# Minibinder mutations against a Cytophagales ester cyclase

The target was an ester cyclase from Cytophagales, possibly a single domain of the protein.

Target sequence: MEGATVDISPVERNKQVMRRIVESNDARDFFAYVDSLSENFVGHHSMVPGGLHGNQSLSGFFHATEAIAFPDGYHTIHNLFGEGDYVTLNLSLHGTFTGPLPDGTQPNGRQIEFRYNILCRFEGEKLAELWWFGYDSHQLMLDLGMIN

Starting binder: SELIKDFFEDAKEVVEEIKKANPEVKVEVEKDEDGKKVVKDGDEVIELNSAKGFYSVRDILLKLHLKNREFKDDIKDLIDKADDAIIELSEKSQ

Predicted structure:
Amino acid sequence: MEGATVDISPVERNKQVMRRIVESNDARDFFAYVDSLSENFVGHHSMVPGGLHGNQSLSGFFHATEAIAFPDGYHTIHNLFGEGDYVTLNLSLHGTFTGPLPDGTQPNGRQIEFRYNILCRFEGEKLAELWWFGYDSHQLMLDLGMIN
Amino acid sequence: SELIKDFFEDAKEVVEEIKKANPEVKVEVEKDEDGKKVVKDGDEVIELNSAKGFYSVRDILLKLHLKNREFKDDIKDLIDKADDAIIELSEKSQ
């Protein structure tokens, strides 16, 4: 039981969970936040038909994609706000494309800053659903050589 | 390659230790009838000869950790080796 020394609103707690997830991904601590996700977690990403499923799937997806492709990668949170059960983040991925992507695209050494948004829905204390929204996903794919 | 061999030998030892602690674990690390190095998870058989295979193995290792938290460091080391294998196999020299 978190005692009287940690007495924050549900929305502030949810925002702190998302900060911890971002920080854990930057630290490559893929085990750190699985317990903060619902066992029925669903993630919606345009590159993942059918979505991500299960409380292990978010760290697994990050690891298989961003962590391999951008070993020096990290995130900057530009905006973080919440209302009710929702938290939204505007953030950037920074990194150098030095590892392969899961589709077989080989690295080209480009330095990138890719700005995007995520919308996060909580059920109680658990992250239950997440949507990714990219600003310039087509330009990113061109920059990484995924398309011509 | 030496990365795939090192992964296979270490994964076999780690999974054997995990199975001693939790006999219900169904993951196997073995050679098949043709001598190919594989990881099995129930009915799923993954050959350790492609980047795609190692992406699947990483998912198996993450799930294995969820039920075997005391082996976190050993599993992390295996995931790091799987990532090195992914990088090597993703190069068109494989």

All structures and effects on binding described here were computed, and none has been tested by experiment.

1. The binder mutations R69N/K76G replaced Arg69, a loop residue salt-bridged to the target's Asp35, and Lys76, which lay against the target's Phe31 from helix 3. Predicted binding was far weaker than for the starting design, and the mutant could not be placed reliably on the target. Asparagine has no charge to pair with aspartate, and glycine gives up a side chain while tending to loosen a helix, so either could have been responsible.

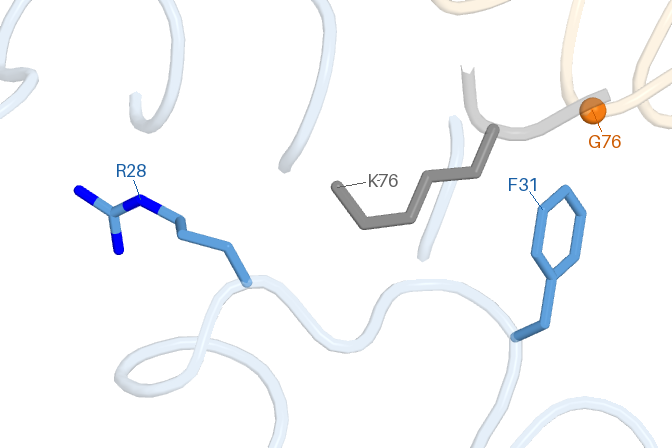
K76G beside the target's Arg28 and Phe31, with the old side chain in gray, the new one in orange and target residues in blue. These views use one predicted model apiece and draw its polar contacts as dashes; only those that persist from model to model count as bonds in the text.

2. Y55H/D83S changed Tyr55 in helix 2, which touched the target's Ala64 and Pro102, and Asp83 in helix 3, which hydrogen-bonded to its His63 and contacted its Ile68. The pair was expected to hurt badly, and no dependable binding mode emerged. Histidine offers less nonpolar surface than tyrosine, while serine may be too short to reach His63.

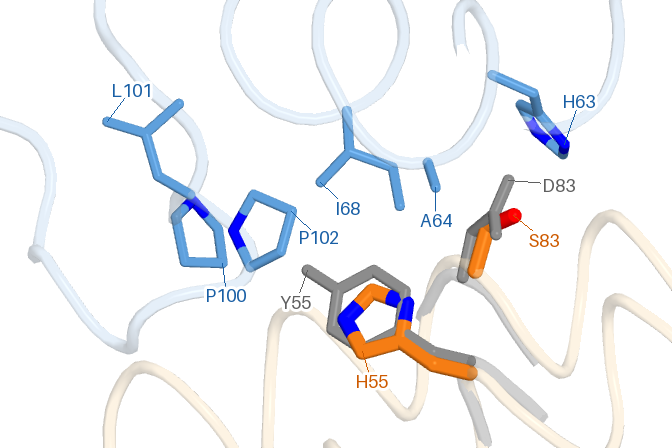
Y55H/D83S, overlaid on the earlier design's pose, with the target's His63, Ala64, Ile68 and Pro100 to Pro102.

3. In D59S/H65Y, both mutations fell in helix 2, where Asp59 grazed the target's Gln56 and His65 rested on its Phe31. Predicted affinity was essentially unchanged, so the starting design remained the running best. Ser59 made no lasting contact, Tyr65 stayed on Phe31, and the binder's Asp83 fitted more closely against the target's His63. Trading one ring for another probably preserved what mattered at position 65.

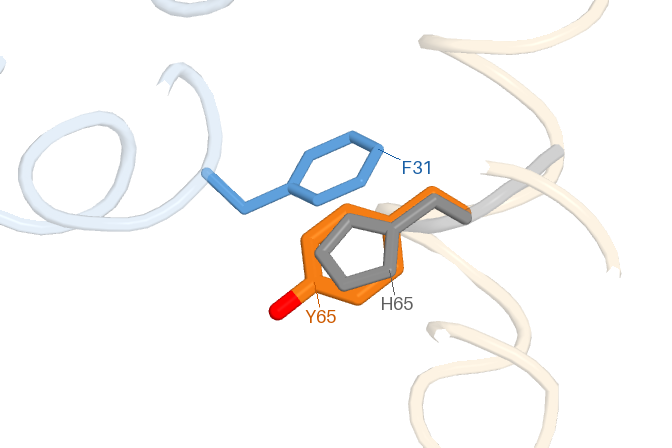
H65Y next to the target's Phe31.

4. K76V/S90I altered two sites in helix 3: Lys76, on the target's Phe31, and Ser90, which touched its Pro100 and made a backbone hydrogen bond with its Gln106. This mutant underperformed severely in silico, and its position on the target was uncertain. Both new residues branch close to the backbone, which suits a helix poorly, and isoleucine may also have crowded the target's loop.

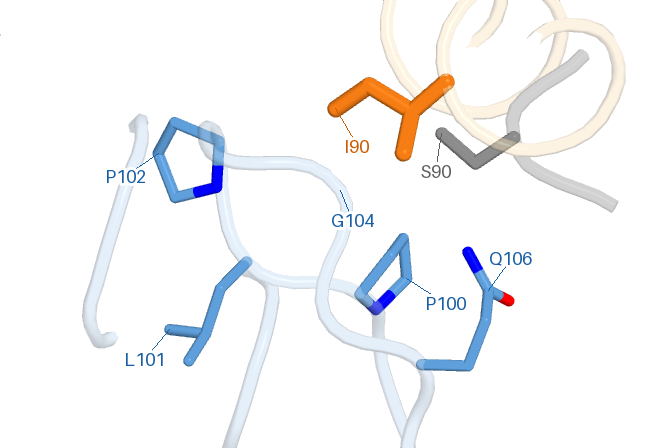
S90I among the target's Pro100, Leu101, Pro102, Gly104 and Gln106.

5. K72I replaced another helix 3 lysine that leaned on the target's Phe31. The mutation was predicted to be very harmful, leaving no trustworthy model of the complex. Lysine's long, flexible chain can lie along a ring while its charge stays in water, an arrangement that the shorter, stiffer isoleucine may be unable to copy.

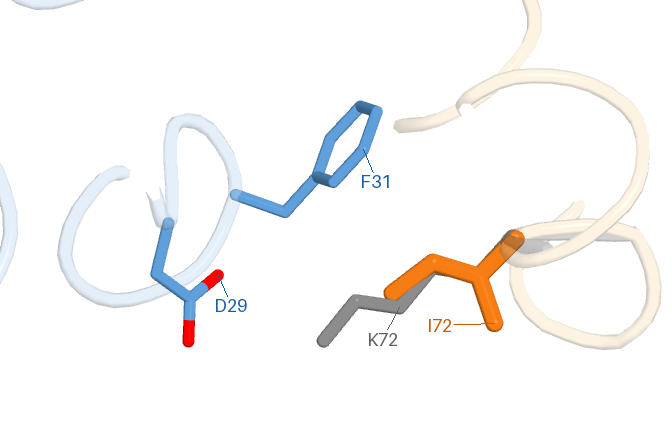
K72I, overlaid on the earlier design's pose, with the target's Asp29 and Phe31.

6. L62M/I87S changed Leu62 in helix 2, which touched the target's Phe31, and Ile87 in helix 3, which touched its Pro100. Predicted binding was weaker, and the docking arrangement was unresolved. Serine would remove nonpolar cover from the proline, and methionine is more flexible than leucine, but their effects could not be separated.

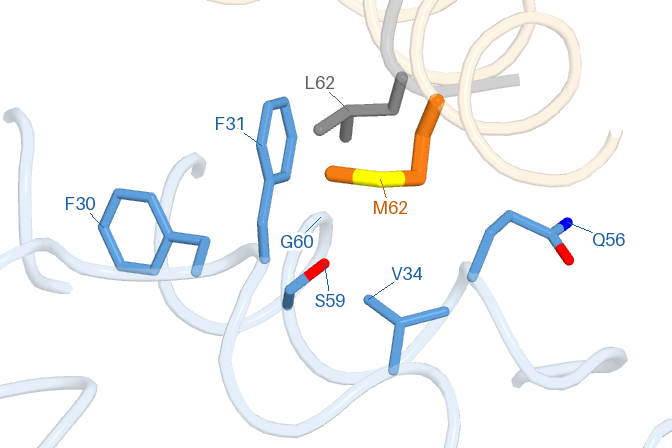
L62M with the target's Phe30, Phe31, Val34, Gln56, Ser59 and Gly60.

7. I79L swapped Ile79, a helix 3 residue in contact with the target's Phe31, for its isomer. Predicted affinity rose sharply, and this mutant became the running best. Leu79 still met Phe31, while the binder's Leu66 reached the target's Gln56 and its Leu62 drew away from Phe31. These shifts hardly explain so large a gain. Leucine may fit the ring better, and it is generally more comfortable in a helix.

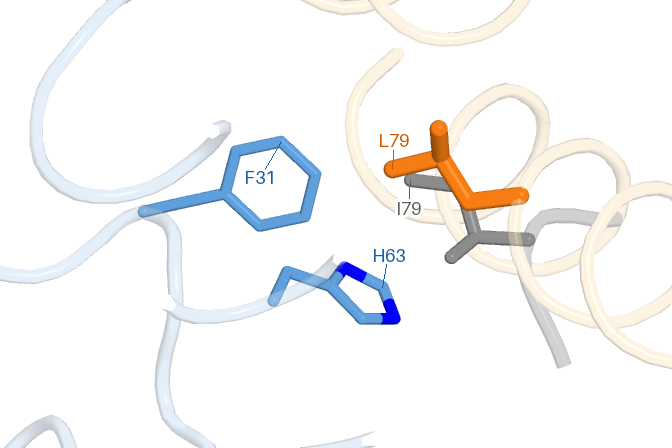
I79L near the target's Phe31 and His63.

8. L79N put a polar residue of similar size in place of the new Leu79 on the target's Phe31. It was expected to hurt greatly, and the mutant found no convincing placement. An amide is costly to bury without hydrogen-bond partners, so position 79 appeared to need a nonpolar side chain as well as the right shape.

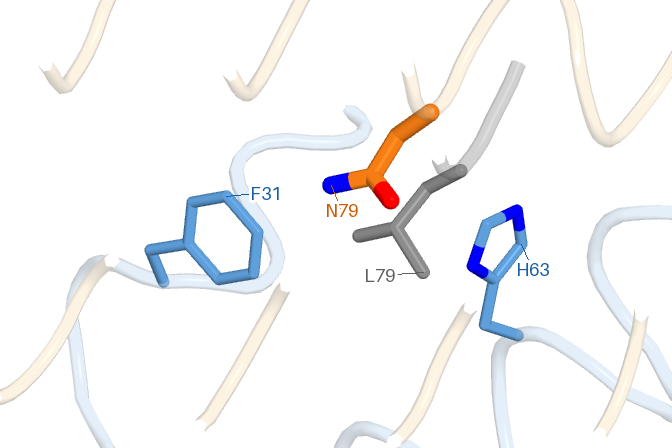
L79N near the target's Phe31 and His63.

9. R58F/H65Y replaced Arg58 in helix 2, which hydrogen-bonded to the target's His63 and touched both it and Ala64, along with His65 on the target's Phe31. The mutant outperformed the running best in silico and took its place. Phe58 settled against the target's Phe30 and His63, and Tyr65 spanned its Phe31 and Val34. The binder's Tyr55 also gained His63, and its Leu62 met the target's Phe31 and Ser59. Aromatic packing plausibly outweighed the lost hydrogen bond. H65Y had made little difference alongside D59S, which hints at Phe58, although neither mutation was tried alone.

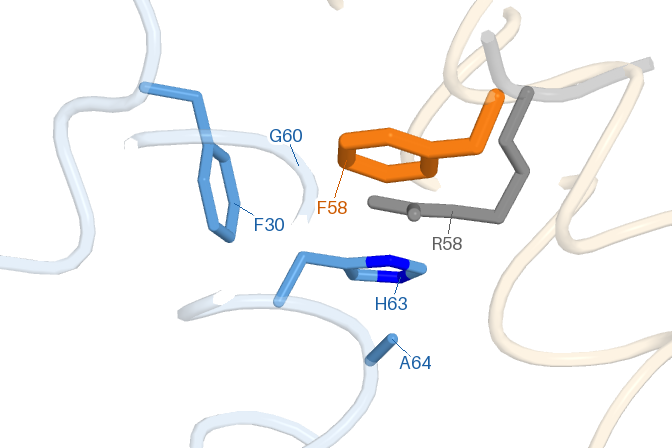
R58F with the target's Phe30, Gly60, His63 and Ala64.

10. Y55V shortened Tyr55, which by then touched the target's His63, Ala64, Ile68 and Pro102. Predicted affinity fell steeply. Val55 kept Ala64 and Pro102 but lost His63 and Ile68, and closer packing of the binder's Asp83 on His63 did not compensate. Being nonpolar was apparently not enough here without the reach and breadth of the ring.

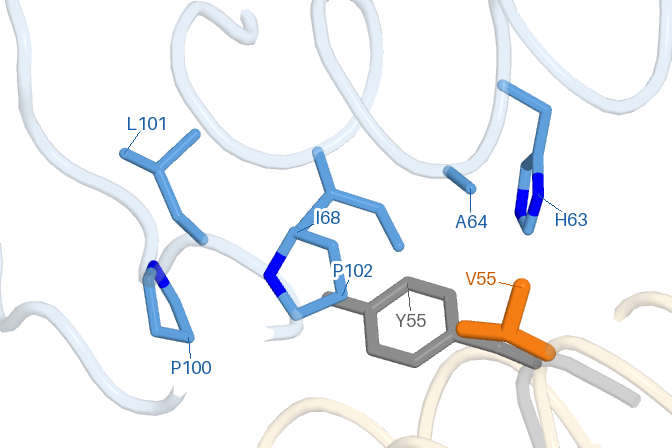
Y55V with the target's His63, Ala64, Ile68 and Pro100 to Pro102.

11. Y55D/F58D substituted aspartate for Tyr55, on that same patch, and for Phe58, on the target's Phe30 and His63. The combination was predicted to be highly harmful, and the complex could not be modeled with confidence. The likely cause was the exchange of broad rings for short, charged groups, which would have to shed water to sit on this largely nonpolar surface.

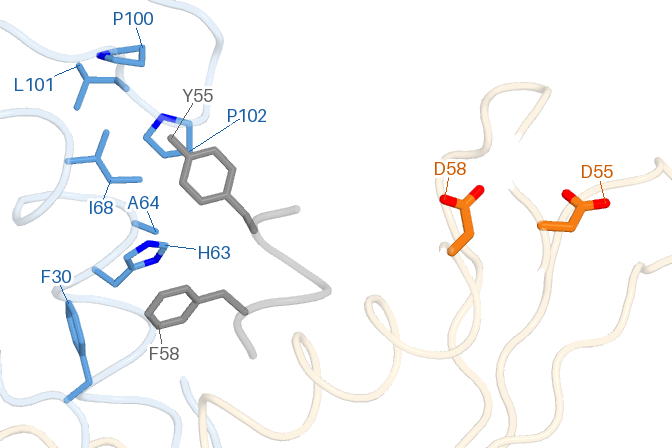
Y55D/F58D, overlaid on the earlier design's pose, with the target's Phe30, His63, Ala64, Ile68 and Pro100 to Pro102.

12. Y55K/K72V changed Tyr55, lying between the target's His63 and Pro102, and Lys72, on its Phe31. Predicted binding was much weaker. Lys55 only brushed Pro102, and Val72 had no persistent partner. The binder's Phe58 picked up the target's Ser59 and Gly60, and its Lys76 formed a salt bridge with the target's Asp29, but binder Asp59 and Leu66 lost their links to target Gln56 and Asn55, respectively. The new contacts probably could not offset poorer packing at both mutated sites.

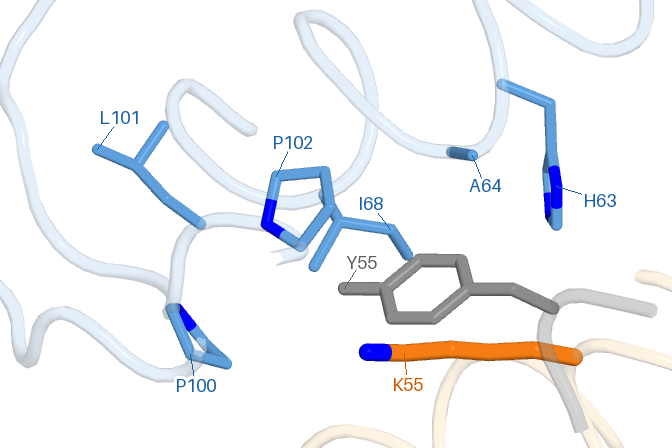
Y55K with the target's His63, Ala64, Ile68 and Pro100 to Pro102.

13. A51I/L66A enlarged Ala51, which had no consistent target contact, and trimmed Leu66, which touched the target's Val34, Asn55 and Gln56 from farther along helix 2. The pair was expected to help and was carried into the running best. Ile51 reached the target's Pro100, while Ala66 only skimmed leucine's former partners. The binder's Tyr55 added a hydrogen bond to the Pro100 backbone and a contact with the target's Leu101, and its Ile86 also met Pro100. Binder Asp59, Leu62 and Gln94 lost interactions with target Gln56, Ser59 and Gln106, respectively. A closer grip on the proline loop may explain the gain, whether it came from Ile51, from room freed by Ala66, or from both.

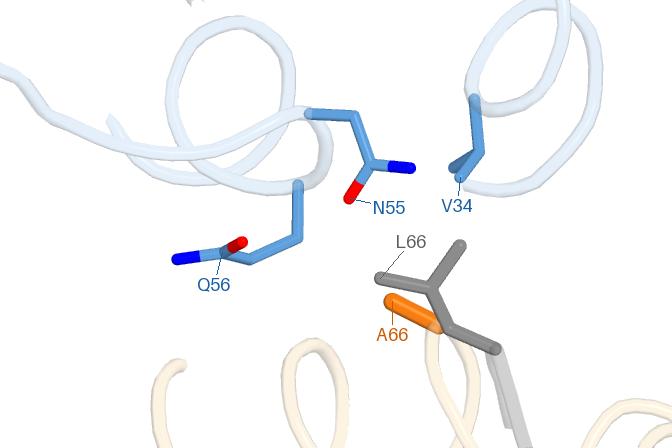
L66A beside the target's Val34, Asn55 and Gln56.

14. A66K/D83S replaced the lightly engaged Ala66, near the target's Val34, Asn55 and Gln56, and Asp83, on its His63 and Ile68. In silico, the mutant underperformed by a wide margin. Lys66 hydrogen-bonded to Asn55 and Gln56, and the binder's Asp59 regained its bond to Gln56, but Ser83 kept only Ile68. The binder's Tyr55 left His63, and its Phe58 slid from the target's Phe30 toward Ala64 and Ile68. Exposed hydrogen bonds compete with water, so the new ones may have been poor compensation for the disruption around His63.

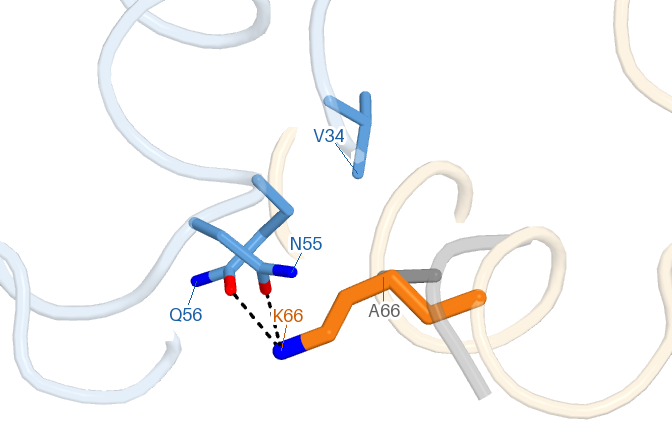
A66K beside the target's Val34, Asn55 and Gln56.

15. R69K/K72L changed Arg69, paired with the target's Asp35, and Lys72, on its Phe31. Predicted affinity dropped substantially. Yet Lys69 kept the salt bridge, Leu72 stayed on Phe31, and the binder's Leu62 regained the target's Ser59, so the contacts did not explain the loss. Arginine's broader hydrogen-bonding group or the charge at position 72 may have mattered.

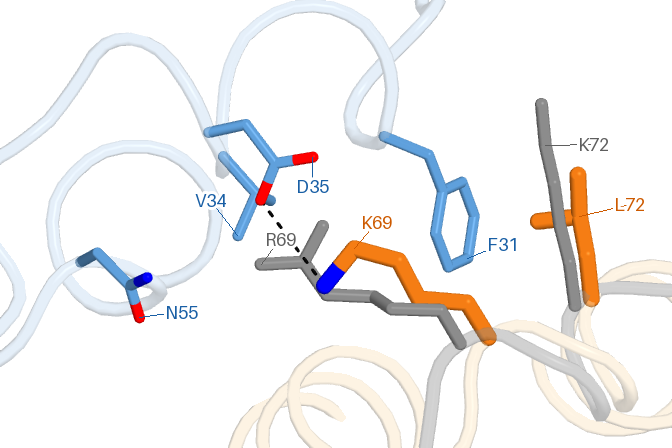
R69K/K72L with the target's Phe31, Val34, Asp35 and Asn55.

16. D59L/K72I put nonpolar residues in place of Asp59, which just reached the target's Gly60, and Lys72, on its Phe31. The result was weaker predicted binding. Leu59 made only glancing contact with the target's Gln56 and Gly60, and Ile72 remained on Phe31. Since K72I alone had been harmful in the starting design, it was the likelier cause, perhaps through lost charge or flexibility.

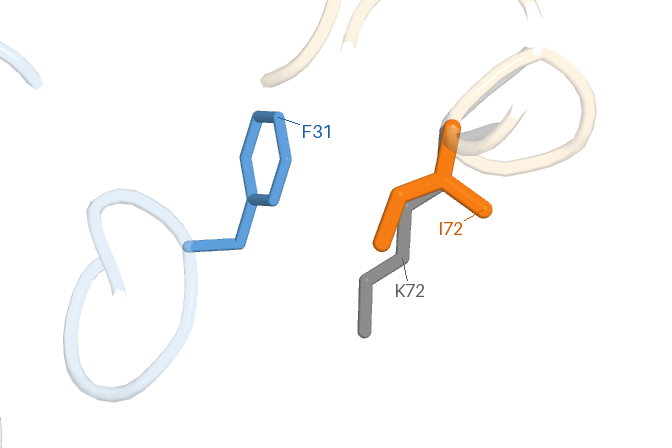
K72I next to the target's Phe31.

17. L62M/S90V changed Leu62, now on the target's Phe31 and Gln56, and Ser90, which touched its Pro100 and hydrogen-bonded to its Gln106. These mutations were predicted to be strongly harmful. Met62 kept leucine's partners and added the target's Ser59, and the binder's Phe58 gained Gly60 on the target. Val90 still touched Pro100 but lost the hydrogen bond, while binder Tyr55 and Ile86 parted from target Leu101 and Pro100, respectively. A branched residue at position 90 may have pushed the loop away, though Met62 could have shared the blame.

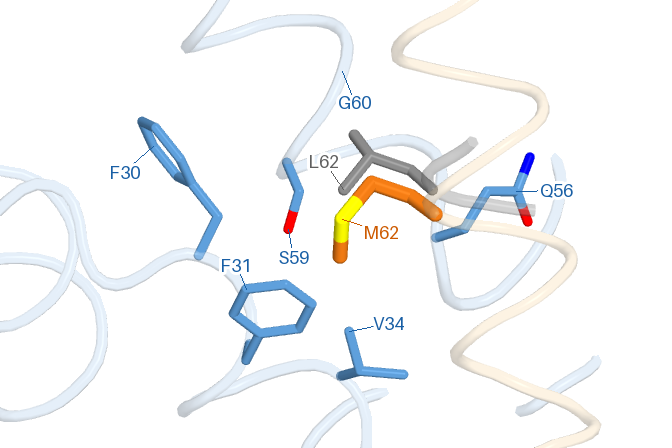
L62M with the target's Phe30, Phe31, Val34, Gln56, Ser59 and Gly60.

18. K76Y introduced a ring where Lys76 lay on the target's Phe31. The mutation was predicted to be harmless but offered no clear gain, and it was not kept. Tyr76 maintained the contact, suggesting that a long or broad side chain can serve here without a positive charge.

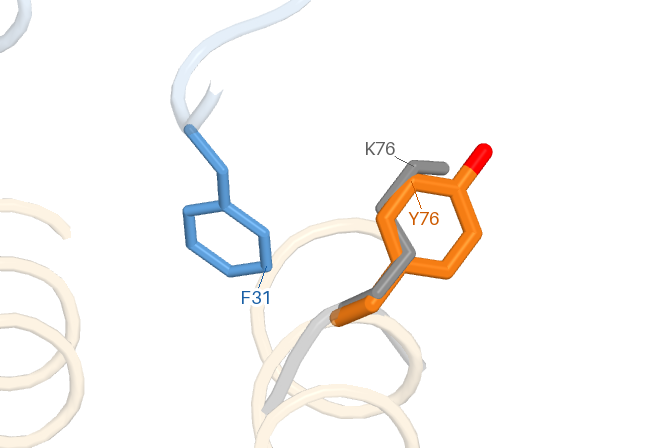
K76Y next to the target's Phe31.

The best design overall was mutant 13, which carried A51I/R58F/H65Y/L66A/I79L. Its predicted binding was far stronger than that of the starting design, and its interface was modeled with confidence.

Final binder: SELIKDFFEDAKEVVEEIKKANPEVKVEVEKDEDGKKVVKDGDEVIELNSIKGFYSVFDILLKLYAKNREFKDDIKDLLDKADDAIIELSEKSQ

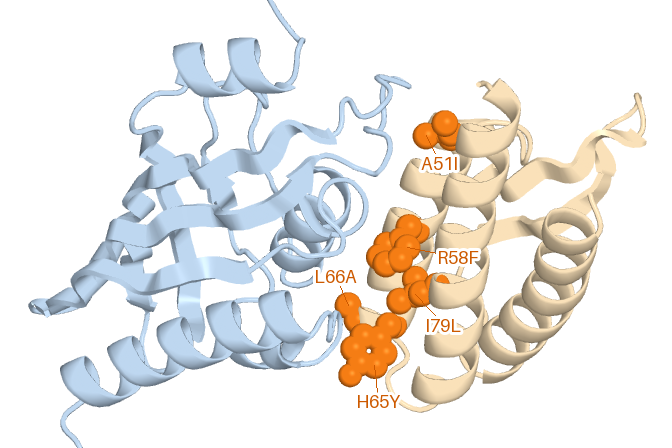
The final complex, with the target in pale blue, the binder in pale orange and side chains that differ from the start as orange spheres.

The predictions favored a binder that enclosed the target's Phe31, using Leu62 and Tyr65 from helix 2 and Lys72, Ile75, Lys76 and Leu79 from helix 3. Leucine at position 79 gave the clearest single gain, well ahead of isoleucine, while asparagine did much worse than leucine. Position 76 accepted tyrosine, but every mutant with a nonpolar replacement for Lys72 fared worse.

Around the target's His63 and its Pro100 to Pro102 loop, the models favored rings and nonpolar packing. The binder's Tyr55 bridged the two regions and hydrogen-bonded to the loop's backbone, Phe58 covered the target's Phe30 and His63, and Ile51 and Ile86 lay on Pro100. The binder's polar anchors were Arg69 with the target's Asp35, Asp83 with its His63, and Ser90, Ser93 and Gln94 with its Gln106. Arg69, Asp83 and Ser90 looked worth keeping, although each was changed only alongside another mutation. Alanine sufficed at binder position 66.

The predictions argued against small or charged replacements for the binder's rings at 55 and 58, a polar residue at 79, and branched residues at 72 or 90. Additional hydrogen bonds or salt bridges did not rescue predicted binding in mutants that had lost this central packing.